The binder covers a patch of mycoredoxin from Actinomycetes made of an exposed strand edge, neighbouring loops that display a tryptophan, a cysteine and a glutamate, and a helix bearing a tyrosine and an arginine.

Target sequence: MSTLNAPTADRPTIFTTTWCGYCKRLKSQLDRAGVAYDEINIEEVPDGAALVQKANGGNETVPTVWFADGSTLTNPSARQVQDKLA

Starting minibinder, 91 residues: SKKYRVEVEGKDKELARRLRDLVVRVAPKGIEEAANLAGERVKERYGAAEVRVVFTMIDDHTHMFKIKAYDKKGNLLAEFKFKVKELNPHD

Structure prediction before any mutation:
């Protein structure tokens, strides 16, 4: 059973690793845009890794962004994230 | 088919070189296939109970992935980091 808290409508969850360049860029762009989010490091959180695997056909691909409607975006731009929140 | 430049970082330099050559050879068929095969080689080399492969990208033509191998107790046995850059993306 997953122990992850689902995201709220205006606060998505970003799955990351510490060495992920696209993750750092996405977080920076969302920070500048004033978009709130939670972050889960999939190397530290097995339930997060499992969710990402399910979302990506078995692969642990980051960044993956998880939204309140249960959907995910893999490797999205900040614009794609913002558009989905709007 | 596409050609790739592959860089591999890892403490086991001999295996890193062989993994680099493997990924260069297989990447034209698919980066994920190449990474999973490299993961199997690491698993065999270290007798690991589990291997994890994590993927990301730097740009549209540059992939990165990391392979980590663990024993039955969850101890890290080996770690390799790959950077795979597509050459001549406008062929």
């Amino acid at each position: 059973m997953s122990t992850l808290n689902a995201p709220t409508a205006d606060r998505p969850t970003i799955f990351t690793t510490t060495w992920c360049g696209y993750c750092k860029r996405l977080k920076s762009q969302l920070d500048r845009a004033g978009v709130a989010y939670d972050e889960i490091n999939i190397e530290e959180v097995p339930d997060g890794a499992a969710l990402v695997q399910k979302a990506n056909g078995g692969n642990e691909t980051v960044p993956t962004v998880w939204f309140a409607d249960g959907s995910t975006l893999t490797n999205p731009s900040a614009r794609q994230v913002q558009d989905k929140l709007a | 088919s596409k050609k790739y430049r592959v860089e591999v970082e890892g403490k086991d330099k001999e295996l890193a070189r062989r993994l680099r050559d493997l990924v260069v050879r297989v990447a034209p068929k698919g980066i994920e296939e190449a990474a999973n095969l490299a993961g199997e080689r690491v698993k065999e080399r270290y007798g690991a109970a589990e291997v994890r492969v994590v993927f990301t990208m730097i740009d549209d033509h540059t992939h990165m992935f990391k392979i980590k191998a663990y024993d039955k107790k969850g101890n890290l046995l080996a770690e390799f980091k790959f950077k795979v850059k597509e050459l001549n993306p406008h062929d």

The binder's second strand pairs with the target backbone at Glu60 and Val62 and runs past target Trp19 toward Tyr22. Its second helix meets target Asn59, and its third strand reaches target Trp19 and Glu43. All structures and binding effects here are computed, and would take experiments to confirm.

## Mutant 1: T56A

T56A is predicted to be advantageous and is carried forward. On the binder's second strand, Thr56 rests against target Trp19, Cys20 and Val62 and hydrogen-bonds to the Val62 backbone. Alanine keeps only the Trp19 and Cys20 contacts, and binder Arg52 releases target Ile42. However, backbone hydrogen bonds form from binder Val53 to target Glu60 and from Met57 to target Gly21, while binder Asn36 bonds to target Asn59. A smaller side chain may let the backbones settle closer.

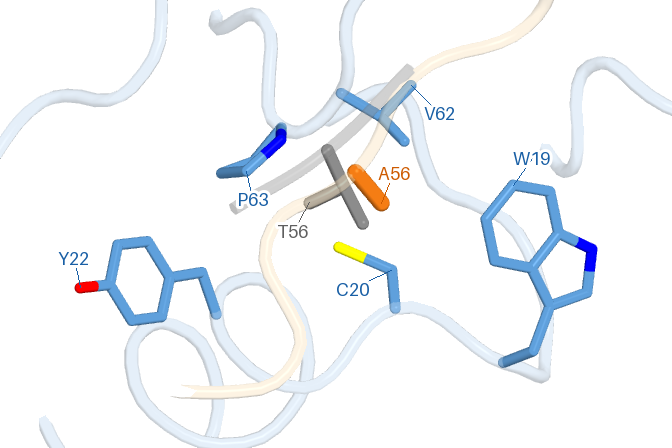
T56A, with the old side chain gray, the new one orange, and target Trp19, Cys20, Tyr22, Val62 and Pro63 blue. Only one of the repeated predictions is pictured each time, with dashes for its possible hydrogen bonds; the description keeps to bonds found in a majority of the models.

## Mutant 2: E32N, V53L, D59P

E32N, V53L and D59P together give a large predicted loss against the parent sequence. Binder Pro59 gains contact with target Gly21, Tyr22 and Arg25, but Leu53 lacks the backbone bond to target Glu60, and hydrogen bonds to target Asn59 and Tyr22 disappear. Proline may distort the strand's end, though its effect is not isolated.

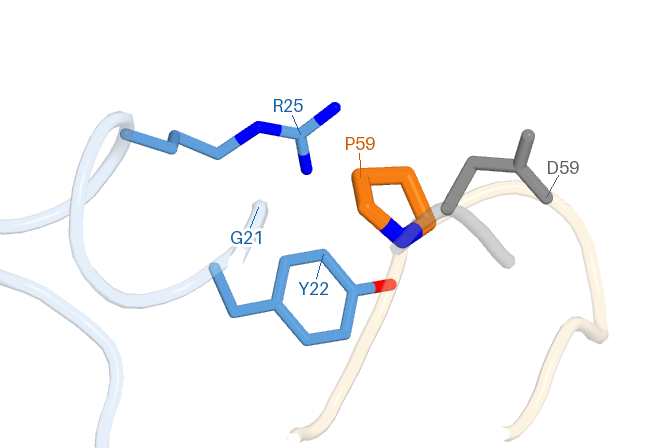
D59P beside target Gly21, Tyr22 and Arg25.

## Mutant 3: D60Y

The D60Y mutant is less likely to bind, by the model. Asp60, in a binder loop, hydrogen-bonds to target Tyr22, whereas tyrosine only grazes it. The backbone bond between binder Val53 and target Glu60 also goes. The ring seems to offer little in exchange for the polar contact.

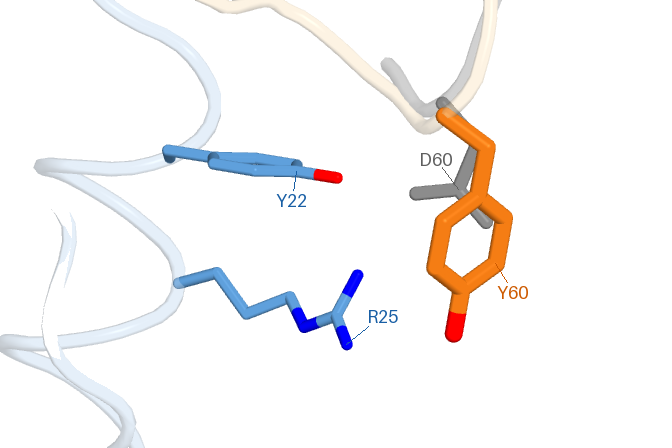
D60Y with target Tyr22 and Arg25.

## Mutant 4: N36I

N36I is predicted to be tolerated, with no clear change, and is not kept. On the binder's second helix, a hydrogen bond to target Asn59 becomes a packing contact with the same residue. Either the bond contributes little or the packing compensates.

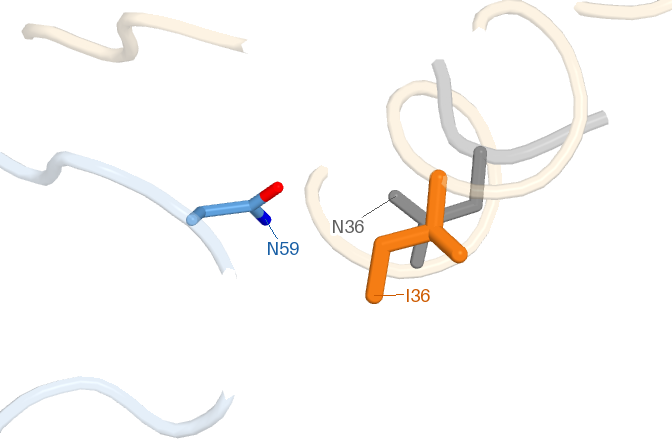
N36I next to target Asn59.

## Mutant 5: N36H

N36H leaves predicted binding about level, and the parent sequence retains Asn36. Histidine, which like asparagine can donate or accept a hydrogen bond, preserves the bond to target Asn59. This binder position appears permissive.

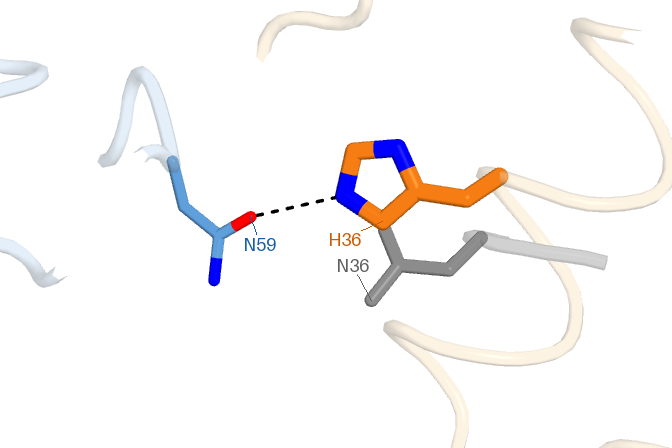
N36H next to target Asn59.

## Mutant 6: R52H, F55A, K66D

Combining R52H, F55A and K66D is predicted to be damaging. Binder His52 makes a hydrogen bond to target Glu60 in place of a salt bridge, and Ala55 keeps the strand pairing but loses contact with target Asn59 and Thr61. Binder Asp66 gives up target Trp19 and sets a negative charge beside target Glu43, where lysine forms a salt bridge. Any of these could contribute.

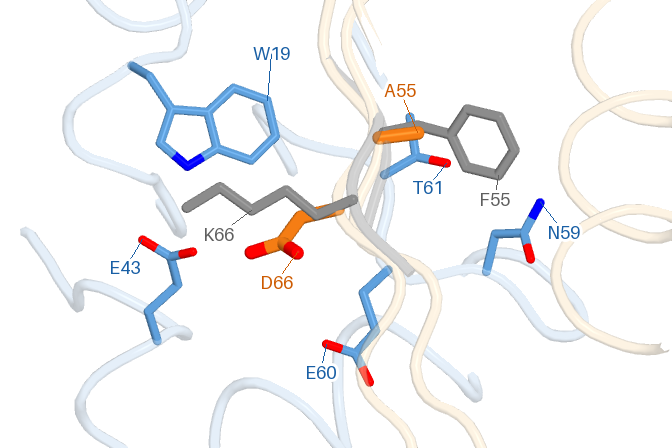
F55A and K66D with target Trp19, Glu43, Asn59, Glu60 and Thr61.

## Mutant 7: K66F

K66F brings a large predicted loss. On the binder's third strand, Lys66 lies against target Trp19 and pairs its charge with target Glu43. Phenylalanine does only the first job, which suggests that the salt bridge matters. Binder Val53 also loses its backbone bond to target Glu60, although Arg52 regains its bond to target Ile42.

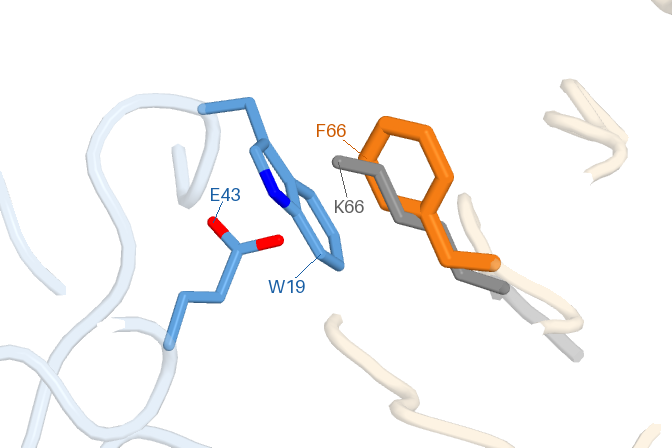
K66F with target Trp19 and Glu43.

## Mutant 8: F55L

With F55L the design is more likely to bind, by the model, and it becomes the parent sequence. Leucine keeps the backbone bonds to target Glu60 and Val62 while shedding the ring's contacts with Asn59 and Thr61. Binder Glu32 now touches target Asn59, and binder Arg52 bonds to the backbone of target Ile42. Less bulk may help these neighbours seat.

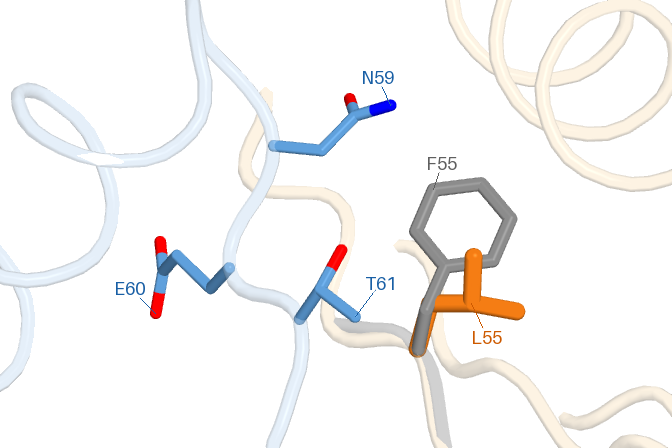
F55L beside target Asn59, Glu60 and Thr61.

## Mutant 9: A56S

A56S is predicted to be damaging. Serine touches target Trp19 and Cys20 just as alanine does, so the contacts do not explain the result. One possibility is the cost of removing a hydroxyl from water without giving it a partner.

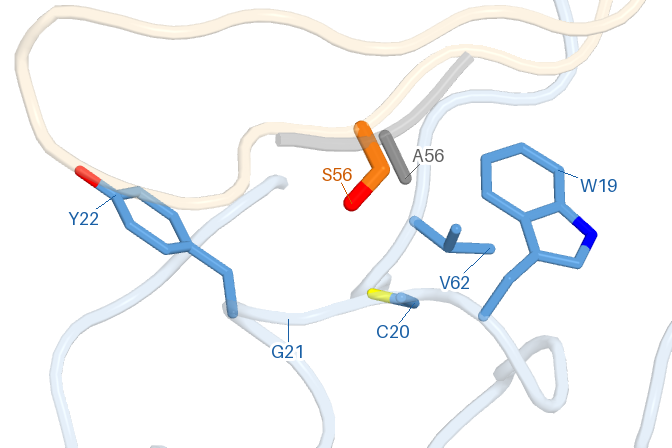
A56S among target Trp19, Cys20, Gly21, Tyr22 and Val62.

## Mutant 10: D60F

D60F produces a predicted loss. In the current parent sequence, binder Asp60 both hydrogen-bonds to target Tyr22 and forms a salt bridge with target Arg25. Phenylalanine can do neither and merely brushes Tyr22, much as tyrosine does here.

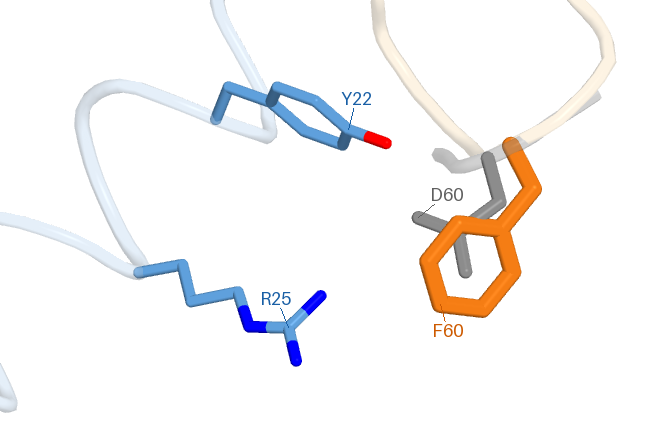
D60F with target Tyr22 and Arg25.

## Mutant 11: R52N, V54K, L55R

The mutant carrying R52N, V54K and L55R is far less likely to bind, by the model. Binder Asn52 loses arginine's links to target Ile42 and Glu60, while Lys54 takes over the Glu60 salt bridge and Arg55 hydrogen-bonds to target Thr61. The new polar contacts may not repay partly burying charges, but the three effects cannot be separated.

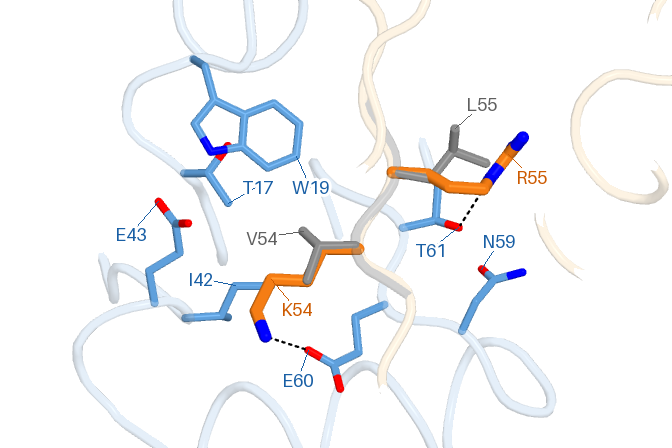
V54K and L55R with target residues including Trp19, Ile42, Glu43, Glu60 and Thr61.

## Mutant 12: V54I

V54I yields a predicted gain and joins the parent sequence. Like valine, isoleucine sits against target Trp19 and Glu60, and its extra carbon plausibly fills the space better while keeping the branched shape that suits a strand. Binder Leu55 gains contact with target Asn59 as Glu32 loses it. Binder Lys66 nestles against target Glu43, though the like charge of binder Glu79 also comes near that glutamate.

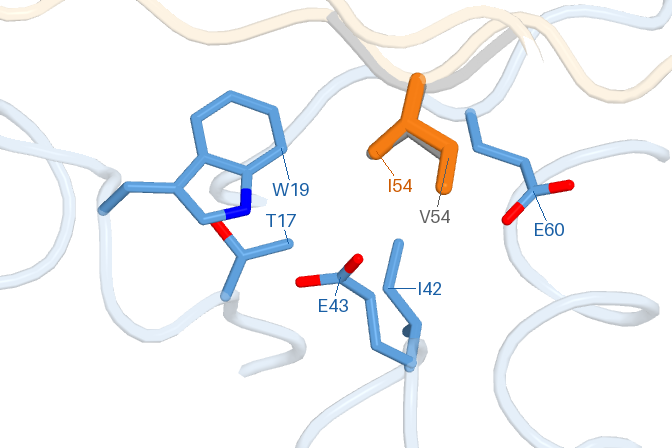
V54I among target Thr17, Trp19, Ile42, Glu43 and Glu60.

## Mutant 13: F65S

F65S makes binding less likely, by the model. Both side chains have only marginal contact with target Trp19, so the interface offers no clear explanation. Phe65 may instead support the binder's own fold from the third strand.

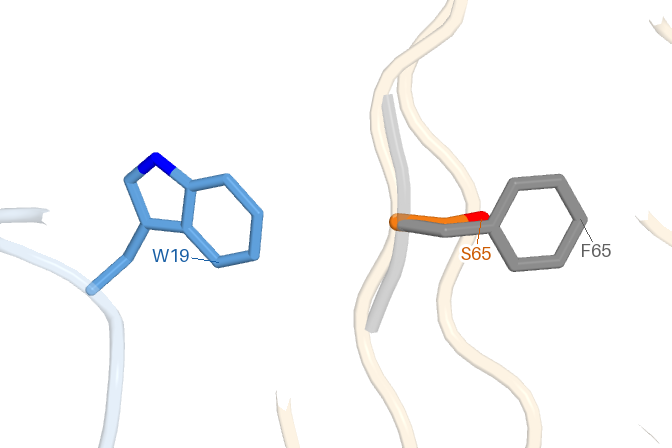
F65S near target Trp19.

## Mutant 14: L55V, I58T, D60T

L55V, I58T and D60T are jointly predicted to be damaging. Binder Val55 no longer reaches target Asn59, and Thr60 hydrogen-bonds to target Tyr22 but lacks the salt bridge to Arg25. Binder position 58 stays peripheral, while Met57 loses its backbone bond to target Gly21. No single mutation can be blamed.

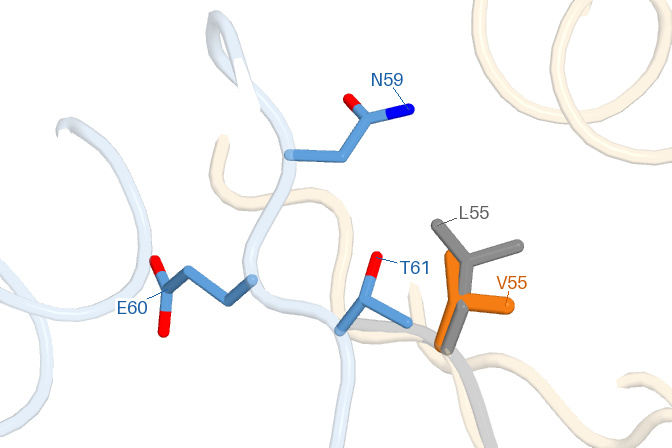
L55V beside target Asn59, Glu60 and Thr61.

## Mutant 15: V53N, M64A, K81F

Together, V53N, M64A and K81F are predicted to be advantageous, and all three are carried forward. Binder Asn53 keeps valine's contacts and adds a hydrogen bond to target Asn59. Binder Ala64 still touches target Trp19, which Phe81 on the fourth strand now meets too, where lysine has no steady contact. Trimming Met64 might make room for that ring, but the gain belongs to the set.

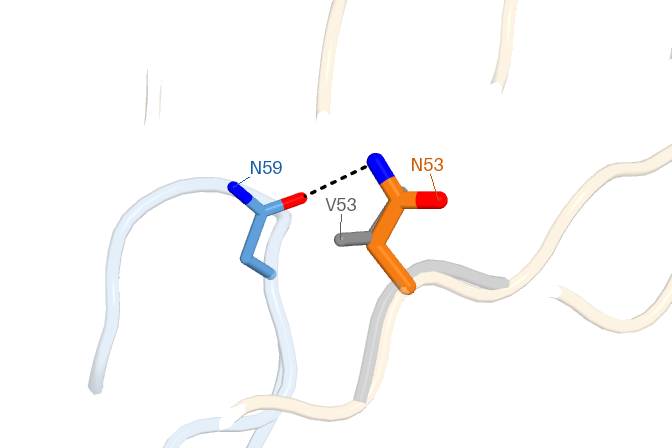
V53N next to target Asn59.

## Mutant 16: A56Y

A56Y is predicted to be severely damaging. Tyrosine adds contacts with target Thr17 and Val62, but binder Ile54, Ala64 and Lys66 all lose their packing against target Trp19. The ring probably acts as a wedge, which fits the preference for alanine over threonine here.

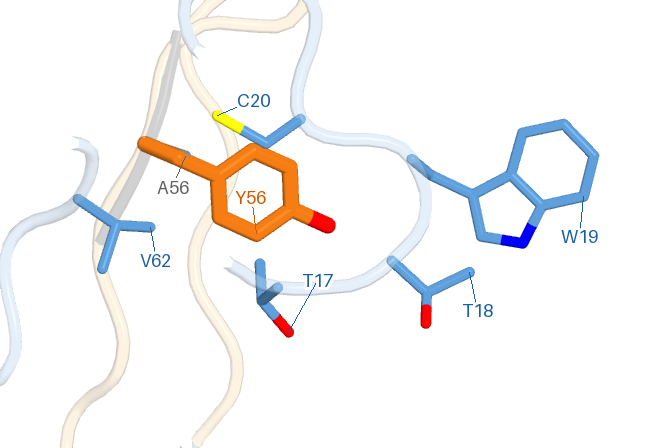
A56Y among target Thr17, Thr18, Trp19, Cys20 and Val62.

## Mutant 17: I54N, D59W, D60F

I54N, D59W and D60F add up to a large predicted loss. Binder Asn54 still touches target Trp19 but trades packing against Glu43 and Glu60 for a hydrogen bond to the latter. Binder Trp59 only skims target Tyr22, and Phe60 forfeits the polar links to Tyr22 and Arg25. D60F is unfavorable alone in an earlier parent sequence and probably explains part of the drop.

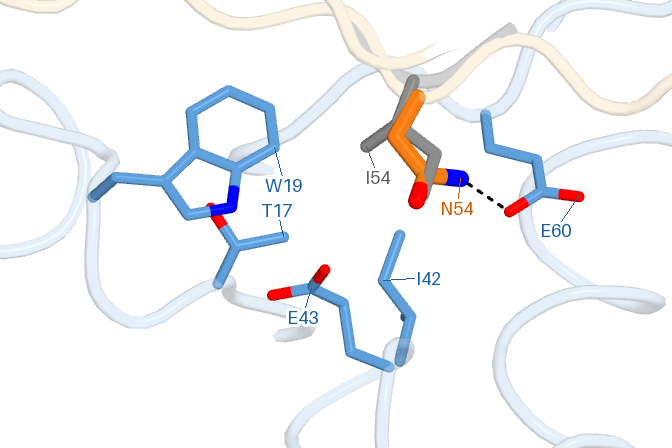
I54N among target Thr17, Trp19, Ile42, Glu43 and Glu60.

## Mutant 18: L55F, D60K, F65M

With L55F, D60K and F65M, the design is less likely to bind, by the model. Binder Phe55 regains contact with target Thr61 but reverses an earlier favorable mutation. Binder Lys60 loses aspartate's bonds to target Tyr22 and Arg25, while Met65 stays at the fringe of target Trp19. The first two are the likelier causes, though neither is isolated here.

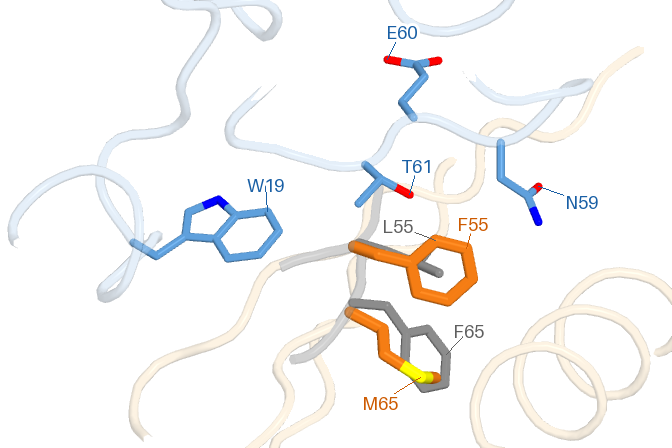
L55F and F65M with target Trp19, Asn59, Glu60 and Thr61.

## What the predictions favor

The best design is mutant 15, which carries V53N, V54I, F55L, T56A, M64A and K81F. By the model, it is far more likely to bind than the start, and its interface is predicted with confidence.

Final sequence: SKKYRVEVEGKDKELARRLRDLVVRVAPKGIEEAANLAGERVKERYGAAEVRNILAMIDDHTHAFKIKAYDKKGNLLAEFFFKVKELNPHD

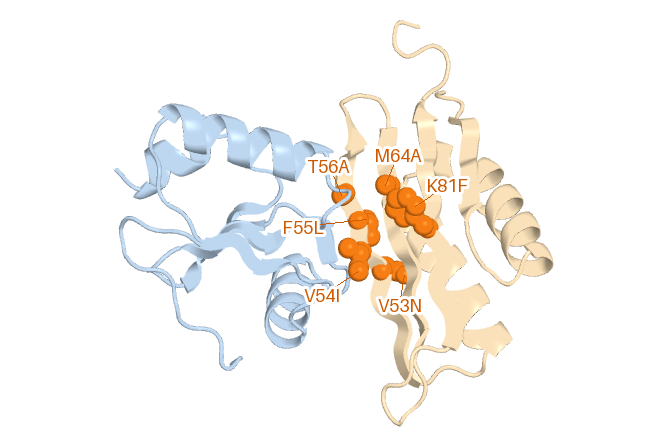
The final complex, with the target pale blue, the binder pale orange and side chains that differ from the start as orange spheres.

The predictions favor a binder strand that pairs with the target backbone at Glu60 and Val62 and continues, through binder Met57, to target Gly21 and Tyr22. Along it, the preferred side chains are nonpolar and closely sized: isoleucine at 54, leucine at 55 and alanine at 56. Binder Ile54, Ala56, Ala64, Lys66 and Phe81 surround target Trp19, and binder Asn53 bonds to target Asn59, although the residues at 53, 64 and 81 are supported only as a group.

Around this core, the model favors complementary charges: binder Arg52 against target Glu60, Lys66 and Lys68 against target Glu43, and Asp60 against target Arg25 and Tyr22. Binder position 36 accepts some variety, while Phe65 is best kept despite its slight contact. The predictions argue against bulk or a hydroxyl at 56, against exchanging the charges at 60 and 66 for aromatic rings and, on the weaker evidence of combined mutations, against polar residues at 54 or proline at 59.